# Mutating an antibody Fv against an ABM domain-containing protein

The target is an ABM domain-containing protein, or one domain of it: MGVIRLTGHMDVPEDRVATVAAALPEHLRLTRAEPGCLRFDIGRDPACPIRFEVDEAFRDRAAFDAHQTRAAGSDWARITAGCTRVYSITEDG

The starting Fv is: VH: QVQLVQSGAEVKKPGASVKVSCKASGYKFTKYHIHWVRQAPGQGLEWMGYINSNLGITKYNEKFKGKATMTSDTSASTAYMELSSLRSDDTAVYYCARQSNSHFFQFGYWGQGTTVTVSS VL: DIVMTQSPSTLSASVGDRVTITCKASQSIFSDLAWYQQKPGKAPKLLISDSRNLESGVPSRFSGSGSGTEFTLTISSLQPDDFATYFCQQILYQNLTFGQGTKLEIK

The predicted pose of the binder on its target:
Amino acid sequence: MGVIRLTGHMDVPEDRVATVAAALPEHLRLTRAEPGCLRFDIGRDPACPIRFEVDEAFRDRAAFDAHQTRAAGSDWARITAGCTRVYSITEDG
Amino acid sequence: QVQLVQSGAEVKKPGASVKVSCKASGYKFTKYHIHWVRQAPGQGLEWMGYINSNLGITKYNEKFKGKATMTSDTSASTAYMELSSLRSDDTAVYYCARQSNSHFFQFGYWGQGTTVTVSS
Amino acid sequence: DIVMTQSPSTLSASVGDRVTITCKASQSIFSDLAWYQQKPGKAPKLLISDSRNLESGVPSRFSGSGSGTEFTLTISSLQPDDFATYFCQQILYQNLTFGQGTKLEIK
């Protein structure tokens, strides 16, 4: 019943944008391979190049939590450490 | 005004390849994903995948992996889709479409379509 | 993959009729559904997002409803401009899928 949706953005310091962008394809690949990942995509507004817009959906809370656990131990977590995140998380249901 | 203009119709023999172009105007090309959708004669729409050149990301429908290759030229504001090893069942109209402003996966703007005909 | 099944495949109707087109998803997609109109020789046009939100410039005679697995597109009083093929699309799952289409023909 409870699809977990996450939308919003992450702002990356200008001097780290290239490194974060380079790490993004692997992060997308790993997340999209998770069994409970329904949708995972990131966009970037050229007019605000530090801002990475995020649109995610996971089958349920357990799938979302599994994602958070895997991501926390990943290169992505290290590369994006300390970046400002403004997320809205909702549960359908 | 957002506009997507595709290259003209192509007639190909089996085994050949074809590259369809989609030139965008009226917005910042790198801001939005460009999707490709095919429509075989008398059939419905099939999503093939997307590209976003700003992020260097693509997503392919598994059905078209190895058949379709999506690329772009940011300096020309143009997306491309190449089909390889053409077969008669690749005959279709191929559309490019831009995501809507608010949703990555809703298609608010469409090219006029490119007819690819594969016949011997 | 999520299979989207439309019914009927073809619908014959007259100007002024109320028509309803149905779209069924093989699993719940909640309200993550769009409707498109396609006229012969033309690209599809987005009509409705989020199962029920009319896109700008779409006549108010069009409406959408449903959630979960069953969705409807309704045209309250057919106009000549409405004879076209209609497609639903699910957008919850990342391998996007369309319904097979419903061709609306003049009777």

Numbering runs sequentially along each chain. Binder residues are marked VH or VL, and the rest belong to the target. Every structure is a model, and every outcome comes from a predicted interface score rather than a measurement.

The site centres on the target strand from L38 to G43, where R39 and D41 put opposite charges close together. VL CDR-L3 hydrogen-bonds to L38 and R39, VL D32 forms salt bridges with R5 and R39, and VH CDR-H3 lies over the strand. VH CDR-H2 reaches the helical residues L24, L28 and R32, while VH CDR-H1 meets the loop at D45 and P46.

Each step is made on the best design so far, called the parent, and compared with it.

## Step 1: VH F105→R

This CDR-H3 mutation ranks far better and becomes the parent. The phenylalanine packs against target R39 and D41 but offers no charge. Arginine keeps the contact with R39 and forms salt bridges with D41 and D55, which probably outweigh the cost of sitting beside another positive side chain.

Nearby, VL Q94 gains hydrogen bonds to D41 and the F40 backbone, while D41 loses its hydrogen bond from VH H33 and its packing with VH Y50.

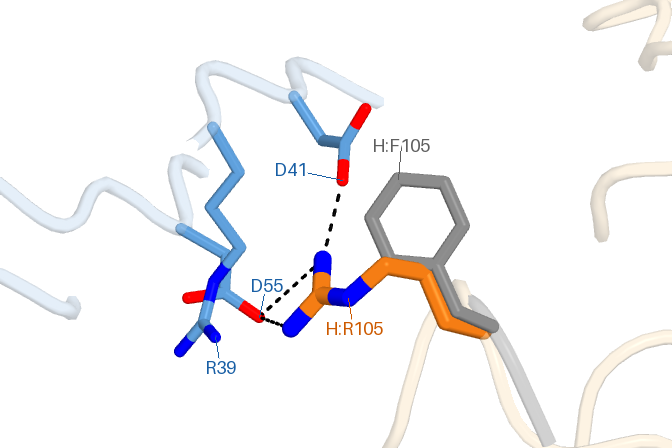
VH F105→R, with the old side chain in gray, the new one in orange and target R39, D41 and D55 in blue. These views use one predicted model apiece and draw its polar contacts as dashes; some don't hold up in repeat predictions, and the text doesn't count them.

## Step 2: VL F30→D

Predicted binding is essentially unchanged, so the parent stays. In CDR-L1, the phenylalanine rests on target V3 and D92. Aspartate keeps those contacts and adds a salt bridge to R5, but also brings negative charge close to D92. The attraction and repulsion may roughly cancel.

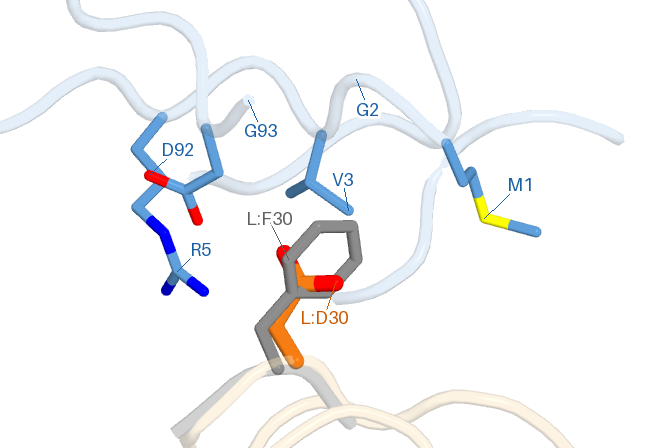
VL F30→D beside target V3, R5 and D92.

## Step 3: VH L55→N and VH I57→W

The pair is far inferior by the score and is dropped. In the parent's CDR-H2, VH L55 nestles against target L24, I42, G43 and R44, and VH I57 touches L24 and L28. The variant cannot be placed reliably on the target, so its contacts are unknown. Asparagine may be too polar for this largely hydrophobic patch, or tryptophan too large, but the step cannot separate the two.

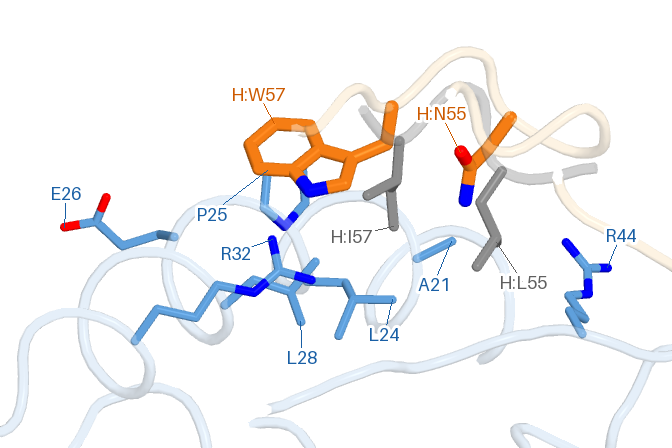
VH L55→N and VH I57→W overlaid on the parent's pose, near target L24, P25, L28 and R44.

## Step 4: VH K59→R

This mutation is predicted to weaken binding greatly, and lysine stays. The CDR-H2 lysine only grazes target R32, and the variant has no dependable binding mode. A bulkier positive group may sit badly beside R32, although such a slight contact does not explain so large a loss.

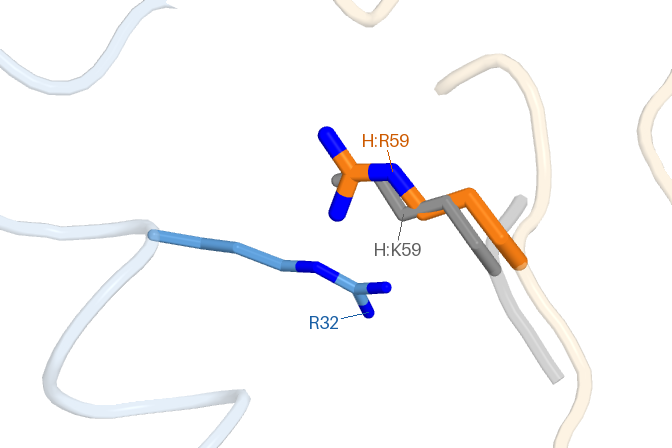
VH K59→R next to target R32.

## Step 5: VL F30→R

Arginine here ranks far worse and is not kept. It replaces the ring lying on target V3 and D92, and no trustworthy complex emerges. One might expect pairing with D92, but the aspartate in step 2 shows that R5 is also within reach. Repulsion from R5 would fit both results.

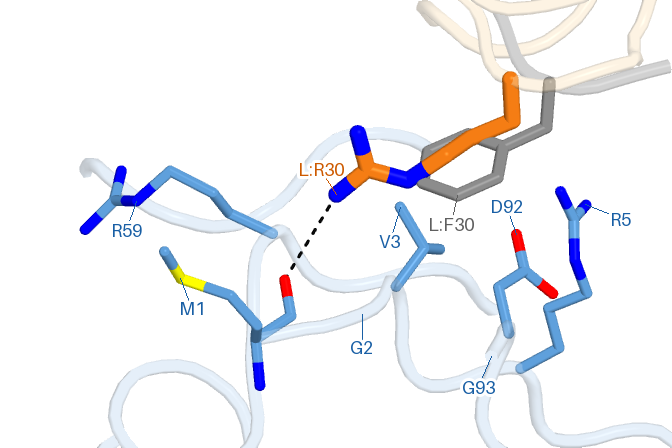
VL F30→R among target V3, R5, R59 and D92.

## Step 6: VH L55→D and VL F30→Y

Predicted binding is sharply reduced, and neither mutation is carried forward. The variant's placement is uncertain. Tyrosine only adds a hydroxyl to the ring at target V3 and D92, whereas aspartate puts a charge where leucine meets L24 and I42. Burying that charge seems the likelier problem, though neither mutation is tested alone.

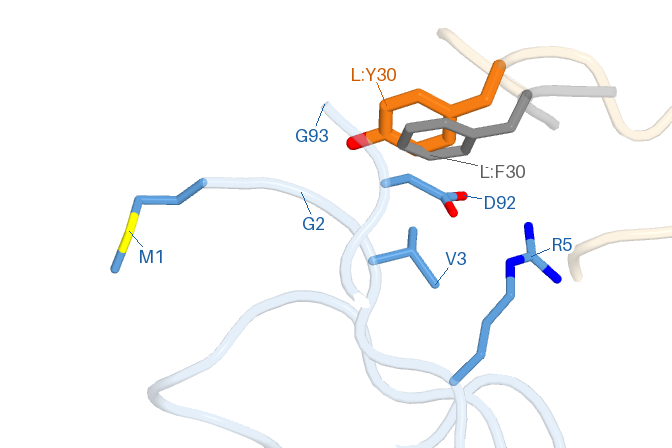
VL F30→Y with target V3, R5 and D92.

## Step 7: VL Q94→I

The mutation is predicted to be highly damaging, so the parent stands. This CDR-L3 glutamine hydrogen-bonds to target R32, D41 and the F40 backbone, lies against R32 and R39, and makes a backbone-to-backbone hydrogen bond with L38. Isoleucine's side chain cannot form hydrogen bonds. Losing that polar network is a plausible cause, though there is no reliable model of the variant to confirm it.

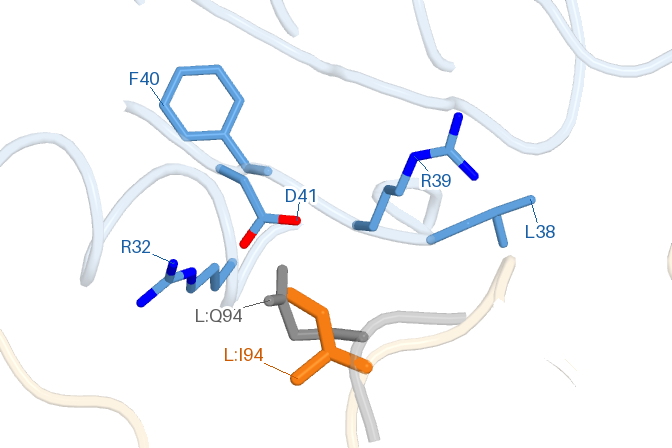
VL Q94→I overlaid on the parent's pose, with target R32, L38, R39, F40 and D41.

## Step 8: VH R105→G

Glycine ranks far worse, and arginine is retained. Removing the side chain takes away the salt bridges to target D41 and D55 and the packing on R39, and the prediction settles on no clear arrangement. Glycine may also make CDR-H3 more flexible.

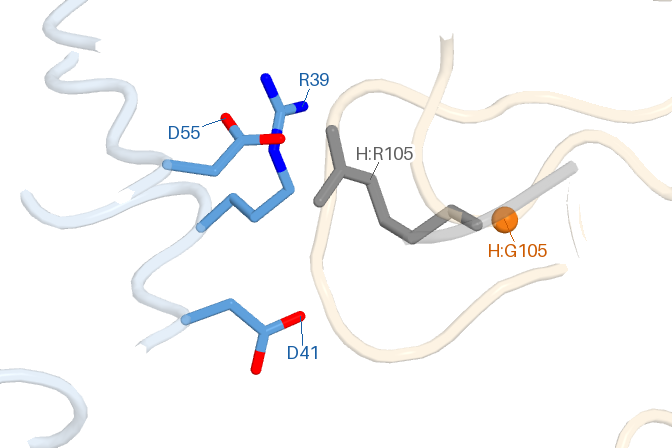
VH R105→G facing target R39, D41 and D55.

## Step 9: VH F104→Y and VH R105→N

Together these are predicted to weaken binding severely, and both are discarded. VH F104 covers target D41, I42, G43 and D55, next to the salt bridges of VH R105. Asparagine is neutral and too short to stand in for arginine, and the tyrosine hydroxyl needs extra room. Either could contribute, and the variant's geometry is too uncertain to say more.

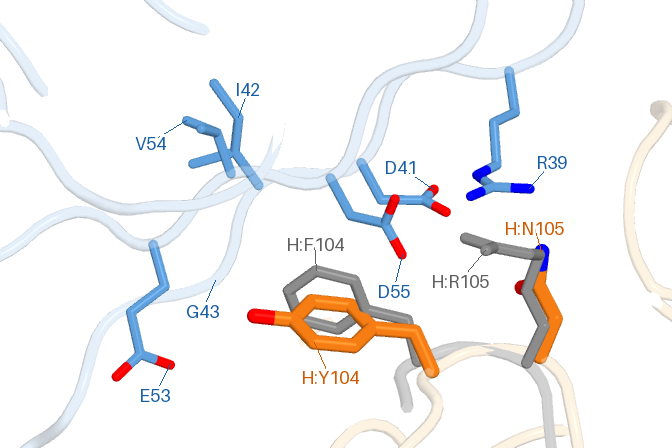
VH F104→Y and VH R105→N overlaid on the parent's pose, by target R39, D41, I42, G43 and D55.

## Step 10: VH K28→T

Predicted binding is improved, and this variant becomes the parent. Both lysine and threonine touch target P46 from CDR-H1, at the rim of the site. A shorter, less flexible side chain may cost less to hold in place, but the contacts themselves do not explain the gain.

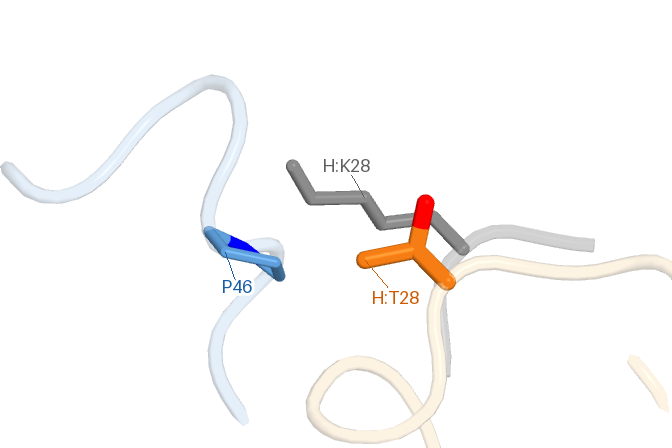
VH K28→T beside target P46.

## Step 11: VH F104→Q

Glutamine is far inferior by the score, so phenylalanine stays. The ring spreads over target D41, I42, G43 and D55, whereas the variant cannot be positioned with confidence. Because G43 has no side chain, it probably leaves a flat stretch of strand that suits an aromatic face better than a flexible amide.

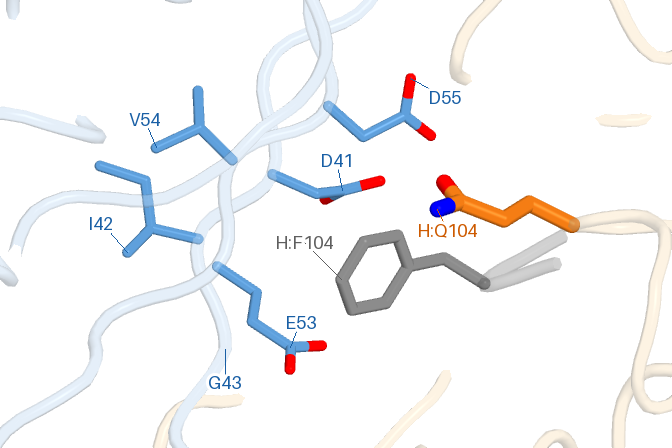
VH F104→Q over target D41, I42, G43 and D55.

## Step 12: VH K59→Q and VL F30→I

This pair ranks far better, and both mutations join the parent. VH Q59 packs against target R32, which the lysine only brushed, while VL I30 keeps the ring's contacts with V3 and D92. Removing a positive charge beside R32 is an appealing explanation that also fits step 4, but neither mutation is isolated here.

Other contacts shift as well. VH I57 moves from L24 to P25, and VH R105 packs on D41 while coming close to the like charge of R32. VH T28 leaves P46, and VH N54 loses its packing against R44.

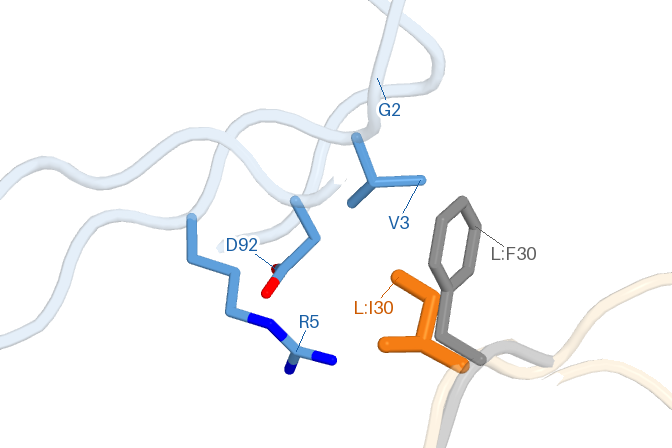
VL F30→I near target V3, R5 and D92.

## Step 13: VL Q94→I

On the new parent, this mutation ranks worse and is not kept. Isoleucine preserves the packing on target R32 and the backbone hydrogen bond with L38, but loses glutamine's packing on L38 and R39. VH N54 also loses its hydrogen bond to the R44 backbone, and VH I57 slips from P25 back to L24.

The penalty is smaller than in step 7, perhaps because the glutamine in this parent no longer makes its side-chain hydrogen bonds.

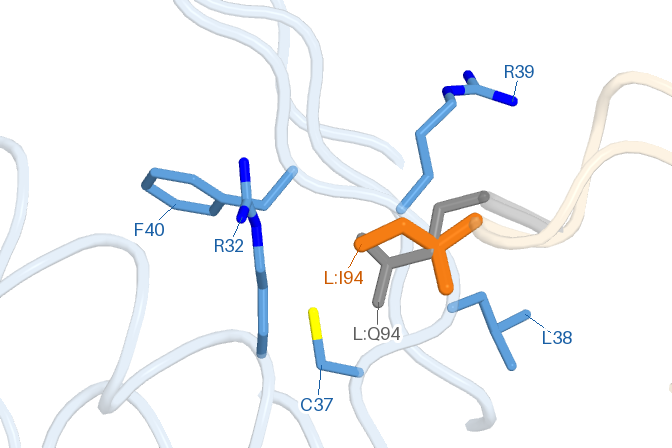
VL Q94→I alongside target R32, L38 and R39.

## Step 14: VH R105→Y

Predicted binding is reduced, so arginine stays. Tyrosine still lies against target R39 and D41 and removes the like charge near R32, but trades the D41 salt bridge for a hydrogen bond. VH H33 and VH Y50 gain hydrogen bonds to D41, while VL L92 loses its backbone hydrogen bond to R39 and VL Q94 its packing on L38. As in step 1, D41 appears better served by a charged partner than by neutral ones.

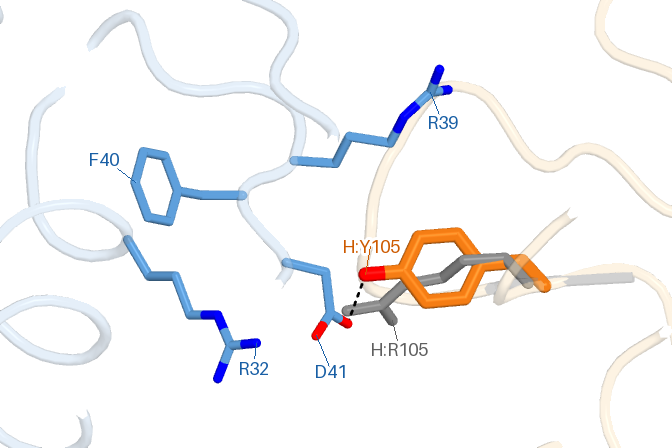
VH R105→Y with target R32, R39 and D41.

## Step 15: VH I57→Y and VL Q94→Y

The double mutation is predicted to be very damaging and is rejected. In the parent, VH I57 sits on target P25 and L28, and VL Q94 fits against R32, L38 and R39. No credible placement is found for the variant. Either spot may lack room for a ring, but the effects cannot be told apart.

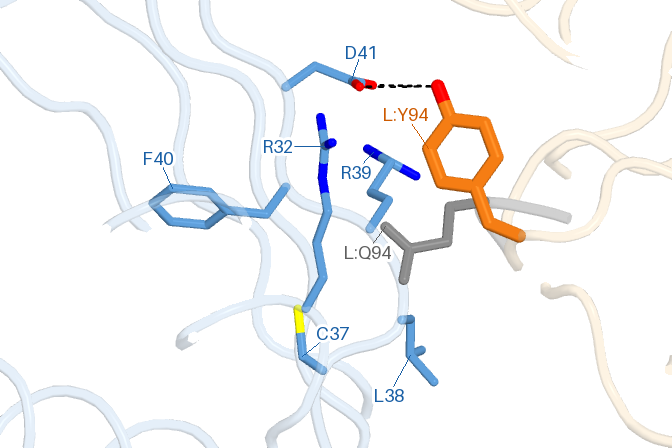
VL Q94→Y near target R32, L38, R39 and D41.

## Step 16: VL I30→G

Glycine is predicted to be tolerated, with no clear gain, so the parent is retained. Isoleucine's packing on target V3 and D92 gives way to faint contact with R5 and D92. Meanwhile VL L92 picks up V3, VL Q94 hydrogen-bonds to R32, and VH N54 packs against R44. These shifts may compensate, or the isoleucine may simply contribute little.

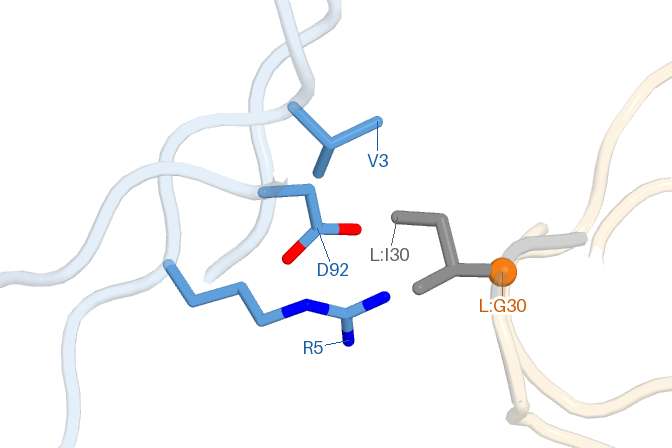
VL I30→G beside target V3, R5 and D92.

## The resulting design

The best design is the one from step 12, which ranks far better than the start and has a confidently predicted interface. It carries VH K28→T, VH K59→Q, VH F105→R and VL F30→I.

Its sequence is: VH: QVQLVQSGAEVKKPGASVKVSCKASGYTFTKYHIHWVRQAPGQGLEWMGYINSNLGITQYNEKFKGKATMTSDTSASTAYMELSSLRSDDTAVYYCARQSNSHFRQFGYWGQGTTVTVSS VL: DIVMTQSPSTLSASVGDRVTITCKASQSIISDLAWYQQKPGKAPKLLISDSRNLESGVPSRFSGSGSGTEFTLTISSLQPDDFATYFCQQILYQNLTFGQGTKLEIK

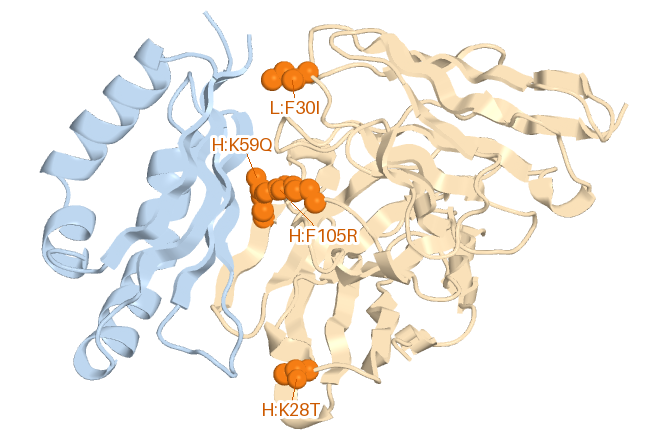
The whole final complex, with the target in pale blue, the binder in pale orange and the side chains that differ from the start as orange spheres.

## What this target wants from a binder

At the central strand, the predictions favor arginine at VH 105 to pair with target D41, and phenylalanine at VH 104 to cover I42 and G43. They also favor glutamine at VL 94, against R32, L38 and R39. The salt bridges from VL D32 to R5 and R39, and from VH K31 to D45, appear in both the starting and final models but are untested.

In CDR-H2, the favored set is leucine at VH 55 and isoleucine at VH 57 on the hydrophobic patch around target L24 and L28, with neutral glutamine at VH 59 beside R32. Support for these comes mostly from paired mutations. At the rim, threonine is preferred to lysine at VH 28, and VL 30 accepts side chains of quite different size and polarity.

The predictions argue against arginine at VH 59 or VL 30, each near a target arginine, and against removing the charge at VH 105, the ring at VH 104 or the amide at VL 94. Less certainly, they disfavor polar residues at VH 55 and large aromatics at VH 57.